# Editing a nanobody against a GIY-YIG nuclease family protein

A tryptophan is the most distinctive residue of this site, set on a strand beside a helical surface rich in leucine and alanine. The target is a GIY-YIG nuclease family protein from Xanthomonadales, possibly a single domain of it, and the binder is a nanobody of 120 residues. All structures here are computer models, and the effects on binding are predicted from them, not measured.

Target sequence: PWFLYLIECRNGAWYAGISPDVEARYQAHLAGKGARYTRANPPLRLLGSRPFPDRASASRAEWQIKRLPRERKLAFLLDGIAAAAAG

Starting nanobody: QVQLQESGGGLVQAGGSLRLSCAASGRTESFDITAWFRQTPGKEREFVAAIIMEDGRTLYADSVKGRLTISRGNAKNTVSLQMNVLKPDDTAVYYCAAFTIRRGRLFGYWGQGTQVTVSS

Co-folded model of the target and the binder:
């Protein structure tokens, strides 16, 4: 599976990306090896990730989330998380 | 296992106020994000508000800005939603949701919902 993830940067901006291994990708961002943007604006925290069945669907979601205003980005991420033990 | 319990729903006249609360049981670890969503029958679930538990930062849907306020409650893993100047369009089942981040993955817990009905 591929994941769409959301990082809050120290400048207050939110950076979205995709990866099959979010933890490894986040560590790369922290080490300055992730992206040009996050080298210039270091990560503050990982806000989470949302799973997708394949890279193509994750890429489409990445395009969608990048077009959203901040408050809708978080909602997009959270609403995709399945309920544990939902009745 | 984590259980979320909403309370404070009910019937209120347009222009009125309600305060919803959400409390967690069965887990002592702090949630990373808590949120409120709402749903009207036949429609998709709609985001209302979220709070990042670590620093208290809040986010709101445009439809509720200035009228609804999410805040951390007094008890651990408690969140509330102060609802003011309510409109008939705010009528919905309101769900509390809580999320933890483990190894980069989100895990979500959802309450059973509480009905809010706003009469004109």
């Amino acid at each position: 599976p591929w994941f769409l993830y959301l990082i809050e940067c120290r400048n207050g901006a939110w950076y979205a990306g995709i990866s099959p291994d979010v933890e490894a990708r986040y560590q790369a961002h922290l080490a300055g090896k992730g992206a040009r943007y996050t080298r210039a604006n270091p990560p503050l925290r990982l806000l989470g990730s949302r799973p997708f069945p394949d890279r193509a669907s994750a890429s489409r979601a990445e395009w969608q989330i990048k077009r959203l205003p901040r408050e809708r980005k978080l909602a997009f991420l959270l609403d995709g998380i399945a309920a544990a033990a939902a009745g | 296992q984590v259980q979320l319990q909403e309370s404070g729903g009910g019937l209120v006249q347009a222009g009125g106020s309600l305060r919803l609360s959400c409390a967690a049981s069965g887990r002592t670890e702090s949630f990373d994000i808590t949120a409120w969503f709402r749903q009207t029958p036949g429609k998709e679930r709609e985001f209302v508000a979220a709070i990042i538990m670590e620093d208290g930062r809040t986010l709101y849907a445009d439809s509720v800005k200035g009228r609804l306020t999410i805040s951390r409650g007094n008890a651990k893993n408690t969140v509330s939603l102060q609802m003011n100047v309510l409109k008939p369009d705010d009528t919905a089942v309101y769900y509390c949701a809580a999320f933890t981040i483990r190894r980069g993955r989100l895990f979500g817990y959802w309450g059973q919902g509480t009905q809010v009905t706003v009469s004109s």

Numbering runs sequentially along each chain, not by an antibody scheme. Target residues are always labelled as such, and all others belong to the nanobody. A script chooses the edits, and each candidate is built on and compared with the best design so far.

Candidate 1. F99W enlarges a CDR3 ring that rests on target L78 and I81. Introducing it is predicted to lower binding. The tryptophan reaches target L74, keeps L78 and hydrogen-bonds to the L47 backbone, but leaves I81. Nearby contacts rearrange, suggesting that the larger ring fits less well.

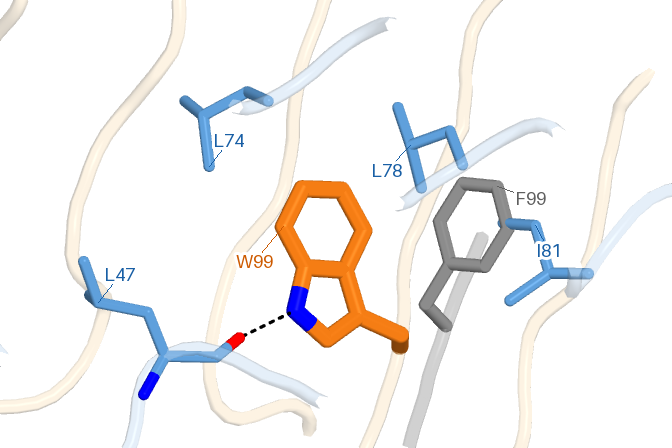
F99W beside target L47, L74, L78 and I81, with the old side chain gray, the new one orange and target residues blue. Here and below, any dashes link polar atoms that lie close in one sampled model; the text goes by what most predictions agree on, which may be fewer bonds.

Candidate 2. F99I replaces the same ring, against target L78 and I81, with a branched side chain. In the computational screen, it weakens binding. Isoleucine keeps only target I81, and the nanobody's R45 loses its salt bridge to target D79. Hydrophobicity alone seems insufficient without the ring's reach.

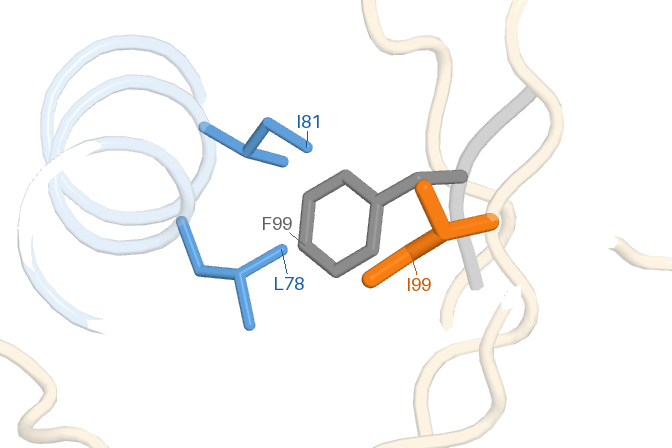
F99I with target L78 and I81.

Candidate 3. R57T removes a CDR2 arginine that pairs with target E8 but also lies near the positive target R45 and R70. Per the model, binding moves upward, and the edit is carried forward. Threonine only grazes target R45, while I52 gains contact with target W14. Relief from charge repulsion probably outweighs the lost salt bridge.

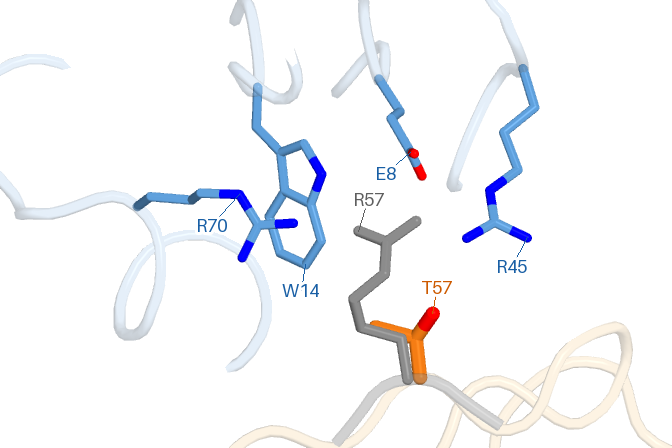
R57T with target E8, W14, R45 and R70.

Candidate 4. D55G+L106Y changes a CDR2 aspartate paired with target R45 and a CDR3 leucine that touches target G48, L77, L78 and I81 and shares a backbone hydrogen bond with S49. The predicted outcome is a large loss of affinity. Glycine makes no lasting contact, and tyrosine bonds to the target L47 backbone but gives up L77, L78 and S49. Either edit could be responsible.

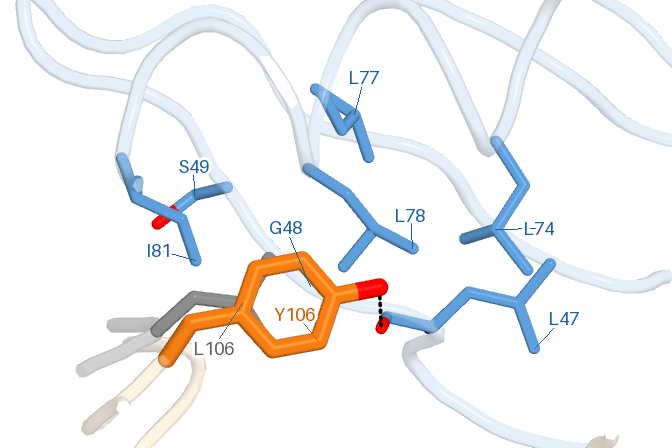
L106Y with target L47, G48, S49, L74, L77, L78 and I81.

Candidate 5. F99H puts a smaller, polar ring where phenylalanine meets target L78 and I81. Introducing it is expected to lower binding sharply. The model cannot place this nanobody reliably, so there are no contacts to interpret, though histidine is plausibly too polar for these neighbours.

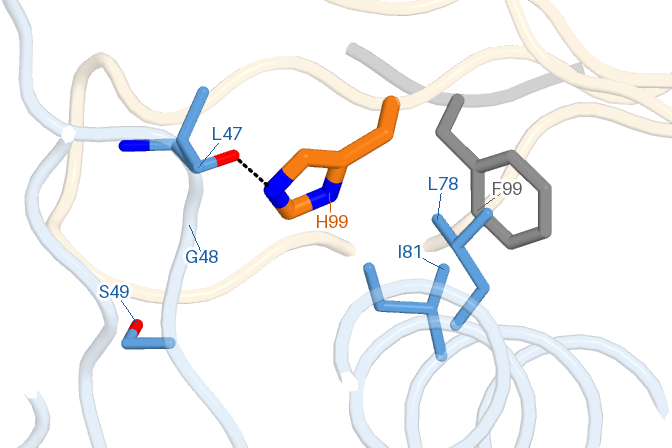
F99H with target L47, G48, S49, L78 and I81.

Candidate 6. L106K brings a positive charge to the leucine's place among target G48, L77, L78 and I81. The screen predicts much weaker binding. No trustworthy binding arrangement emerges, but the cost of burying a charge among hydrophobic side chains is a likely cause.

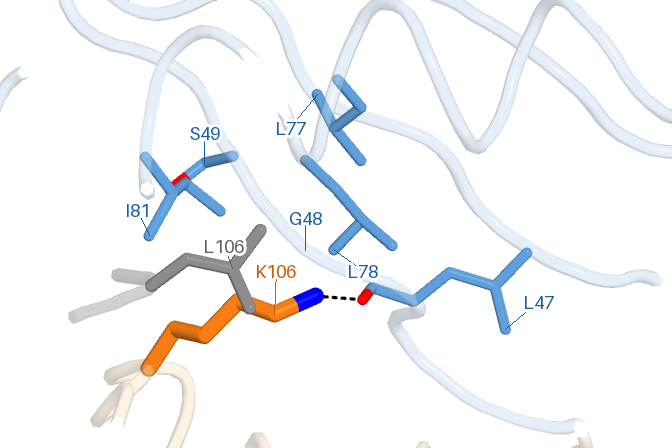
L106K with target L47, G48, S49, L77, L78 and I81.

Candidate 7. G104Y+L106D alters two CDR3 residues whose backbones bond to target S49, including that same hydrophobically packed leucine. Modelled binding falls steeply. The nanobody shifts, with tyrosine against target E23 and aspartate bonding to S49 while losing L77 and L78. Both the added bulk and the added charge are suspects.

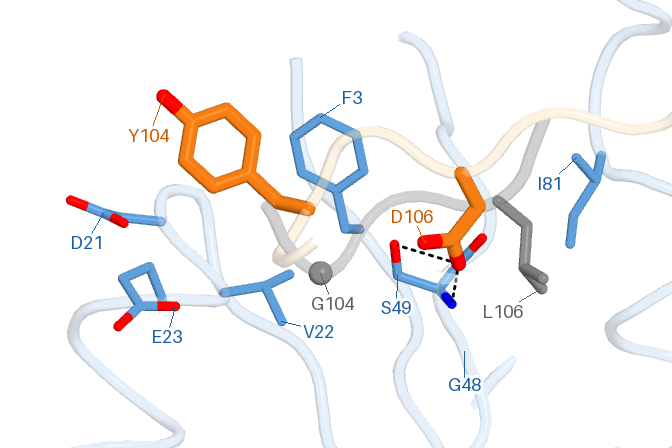
G104Y+L106D with target F3, D21, V22, E23, G48, S49 and I81.

Candidate 8. G108Q adds a side chain to a CDR3 glycine that only brushes target I81 and A84. The prediction is a large drop in affinity. Glutamine touches target I81 and A85 and bonds to the I81 backbone, but F99 loses target I81 and I52 loses target W14. The long side chain may displace more useful contacts.

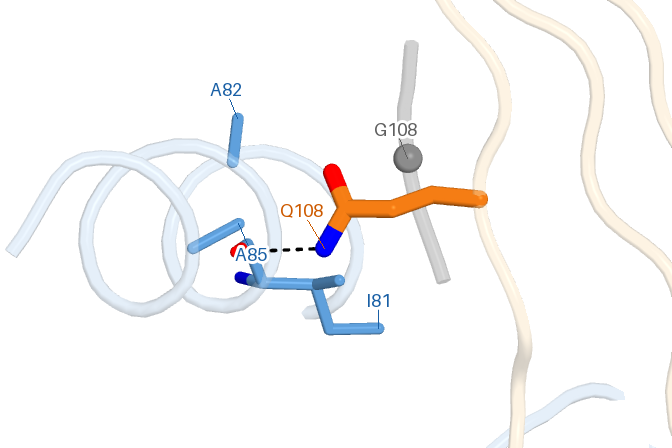
G108Q with target I81, A82 and A85.

Candidate 9. T34M+L106M changes a CDR1 threonine with no stable target contact and the leucine lying against target G48, L77, L78 and I81. Introducing the pair is predicted to raise binding, and both edits are kept. M34 stays off the target, while M106 retains target G48, L78, I81 and a backbone bond to S49. I101 gains target L46. Flexible, nonpolar methionine may suit position 106, but neither edit is tested alone.

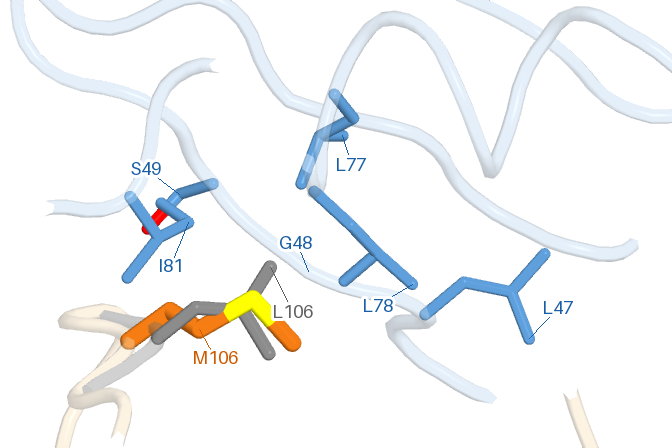
L106M with target L47, G48, S49, L77, L78 and I81.

Candidate 10. F99Y+Y109F adds a hydroxyl to the ring on target L78 and I81 and removes one from the CDR3 ring on target A84. In the screen, computed binding is about unchanged, so the best design so far stands. Y99 keeps both contacts and bonds to the target L78 backbone, while F109 loses its contact. A six-membered ring seems to preserve the fit at 99, though the edits could offset each other.

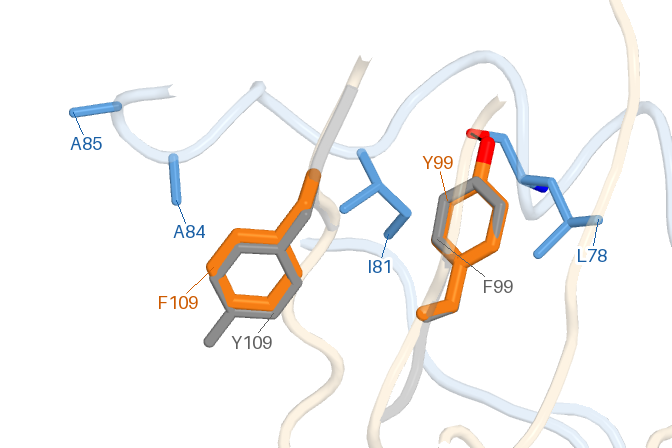
F99Y+Y109F with target L78, I81, A84 and A85.

Candidate 11. I52Y+F99M replaces a CDR2 isoleucine touching target R45 and the ring on target L78 and I81. Per the model, binding moves far downward. Tyrosine contacts target L74 instead, and methionine keeps the ring's partners, but L59 loses target W14 and M106 loses target L78. Crowding at 52, the missing ring at 99, or both could explain it.

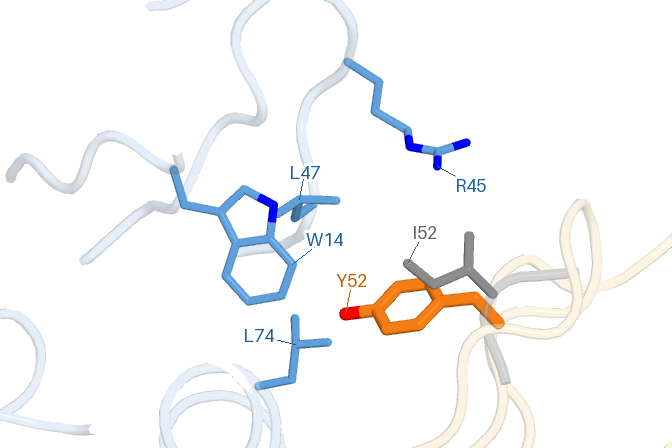
I52Y with target W14, R45, L47 and L74.

Candidate 12. T57L swaps the threonine skimming target R45 for a larger, nonpolar residue. The predicted outcome is essentially no change in affinity, and threonine stays. Leucine only brushes target R45 and R70, supporting the idea that removing arginine matters more than which neutral residue replaces it.

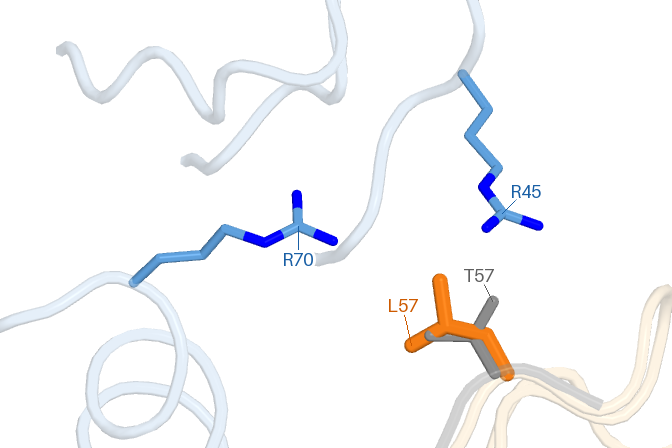
T57L with target R45 and R70.

Candidate 13. R102E reverses the charge of a CDR3 residue with no persistent target contact. Introducing it should, by the model, leave binding about the same, and it is not adopted. Glutamate finds no partner either, which probably explains the indifference.

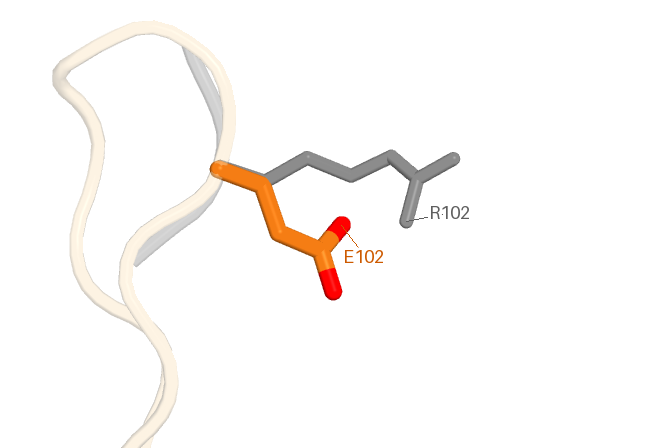
R102E, with no target residue close enough to draw.

Candidate 14. D55Y+Y109I replaces the aspartate paired with target R45 and the tyrosine on target A84. The screen predicts weaker binding. Y55 lies against target R45 and hydrogen-bonds to it, while I109 only grazes target A83 and A84. Losing the charge pair is a plausible cost, but the second edit may contribute.

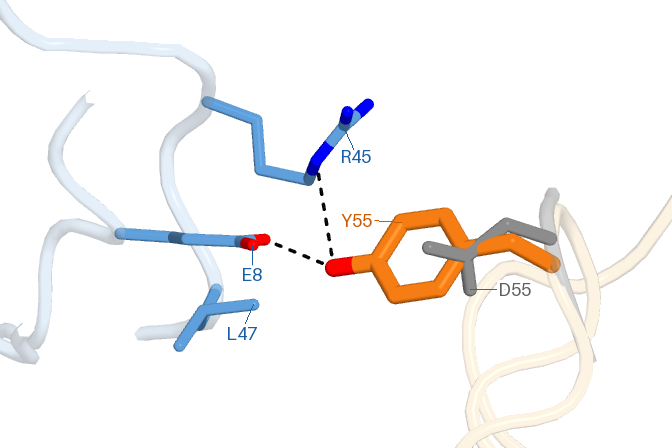
D55Y with target E8, R45 and L47.

Candidate 15. T28D+T100L changes threonines in CDR1 and CDR3, neither in regular contact with the target. Modelled binding moves neither up nor down to any real extent, and the pair is dropped. The nanobody's R45 gains a salt bridge to target D79, but both new residues stay off the interface, which likely limits their effect.

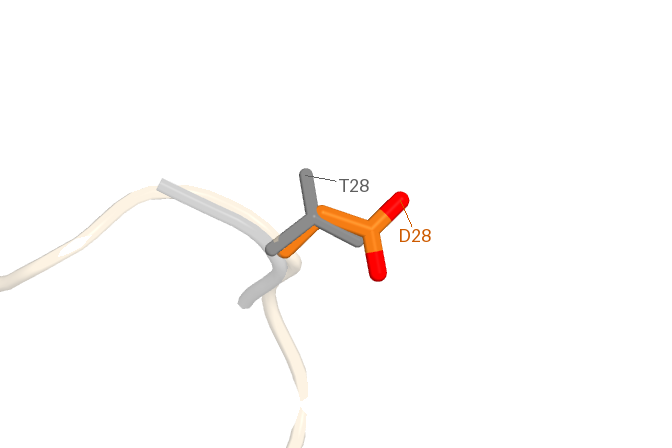
T28D, with no target residue near enough to show.

Candidate 16. M106Q puts an amide in place of the methionine touching target G48, L78 and I81. The predicted result is a loss of affinity. Glutamine bonds to the backbone of target L47 and S49 but gives up L78, and I101 loses target G48. Hydrogen bonds apparently cannot replace nonpolar packing here.

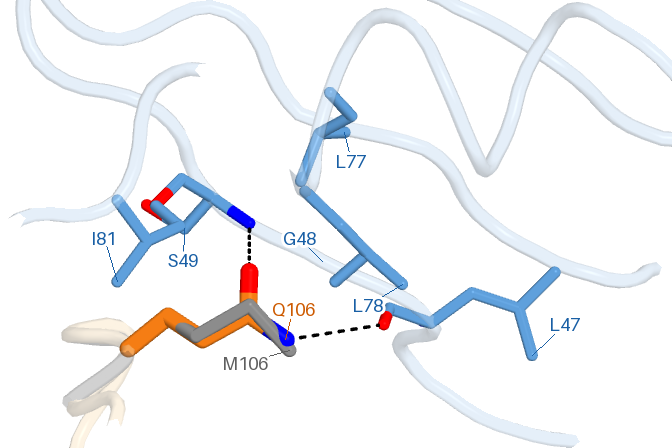
M106Q with target L47, G48, S49, L77, L78 and I81.

Candidate 17. R103Y+M106Q repeats that methionine edit and also changes a CDR3 arginine that just reaches target E23. Introducing both is predicted to lower binding. Tyrosine likewise only skims target E23, and Q106 again misses target L78. Since M106Q is unfavorable alone, it probably accounts for the decline.

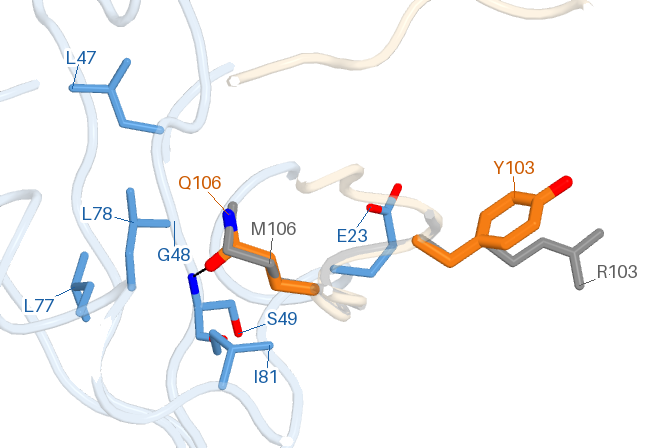
R103Y+M106Q with target E23, L47, G48, S49, L77, L78 and I81.

Candidate 18. G108D replaces the glycine whose backbone now bonds to that of target A84. In the screen, predicted binding strengthens, and the edit is kept. Aspartate rests against target I81, while framework residues F37 and W110 gain target A82 and F47 bonds to target D79. Its shorter side chain may fit where glutamine does not, though the contacts show no role for its charge.

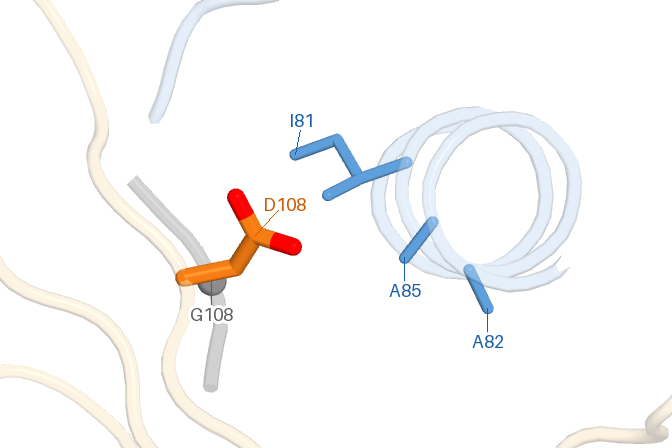
G108D with target I81, A82 and A85.

The best design overall is candidate 18, carrying T34M+R57T+L106M+G108D. It is predicted to bind far better than the starting nanobody, and its interface is modelled with confidence.

Final nanobody: QVQLQESGGGLVQAGGSLRLSCAASGRTESFDIMAWFRQTPGKEREFVAAIIMEDGTTLYADSVKGRLTISRGNAKNTVSLQMNVLKPDDTAVYYCAAFTIRRGRMFDYWGQGTQVTVSS

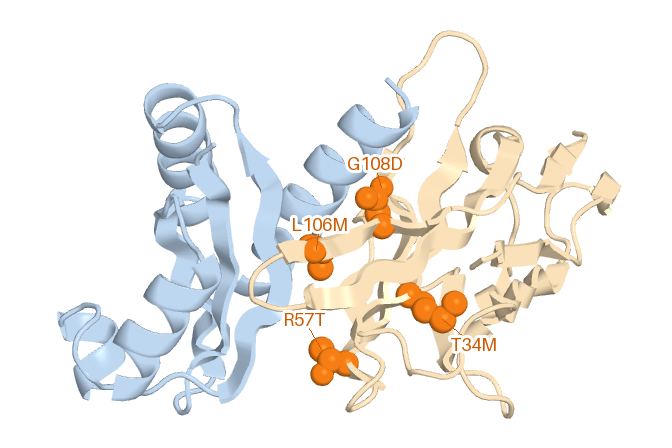
The final complex, with the target pale blue, the nanobody pale orange and side chains that differ from the start as orange spheres.

What does this target want from a binder? The predictions favor nonpolar cover for target L78 and I81: phenylalanine or possibly tyrosine at 99, and methionine or leucine at 106. They disfavor tryptophan, isoleucine and histidine at 99, and lysine and glutamine at 106. At 108, they favor aspartate over glycine and strongly disfavor glutamine.

Around target R45, the predictions favor a neutral residue over arginine at 57. E54 and D55 supply salt bridges there, and both candidates lacking D55 fare worse, although each carries a second edit. The final model also rests on I52 and L59 against target W14 and L74, I101 along target L46 to G48, and backbone bonds from 104 and 106 to target S49. Positions 28, 100 and 102 appear tolerant. Above all, the predictions argue against trading nonpolar contact at the core for extra hydrogen bonds.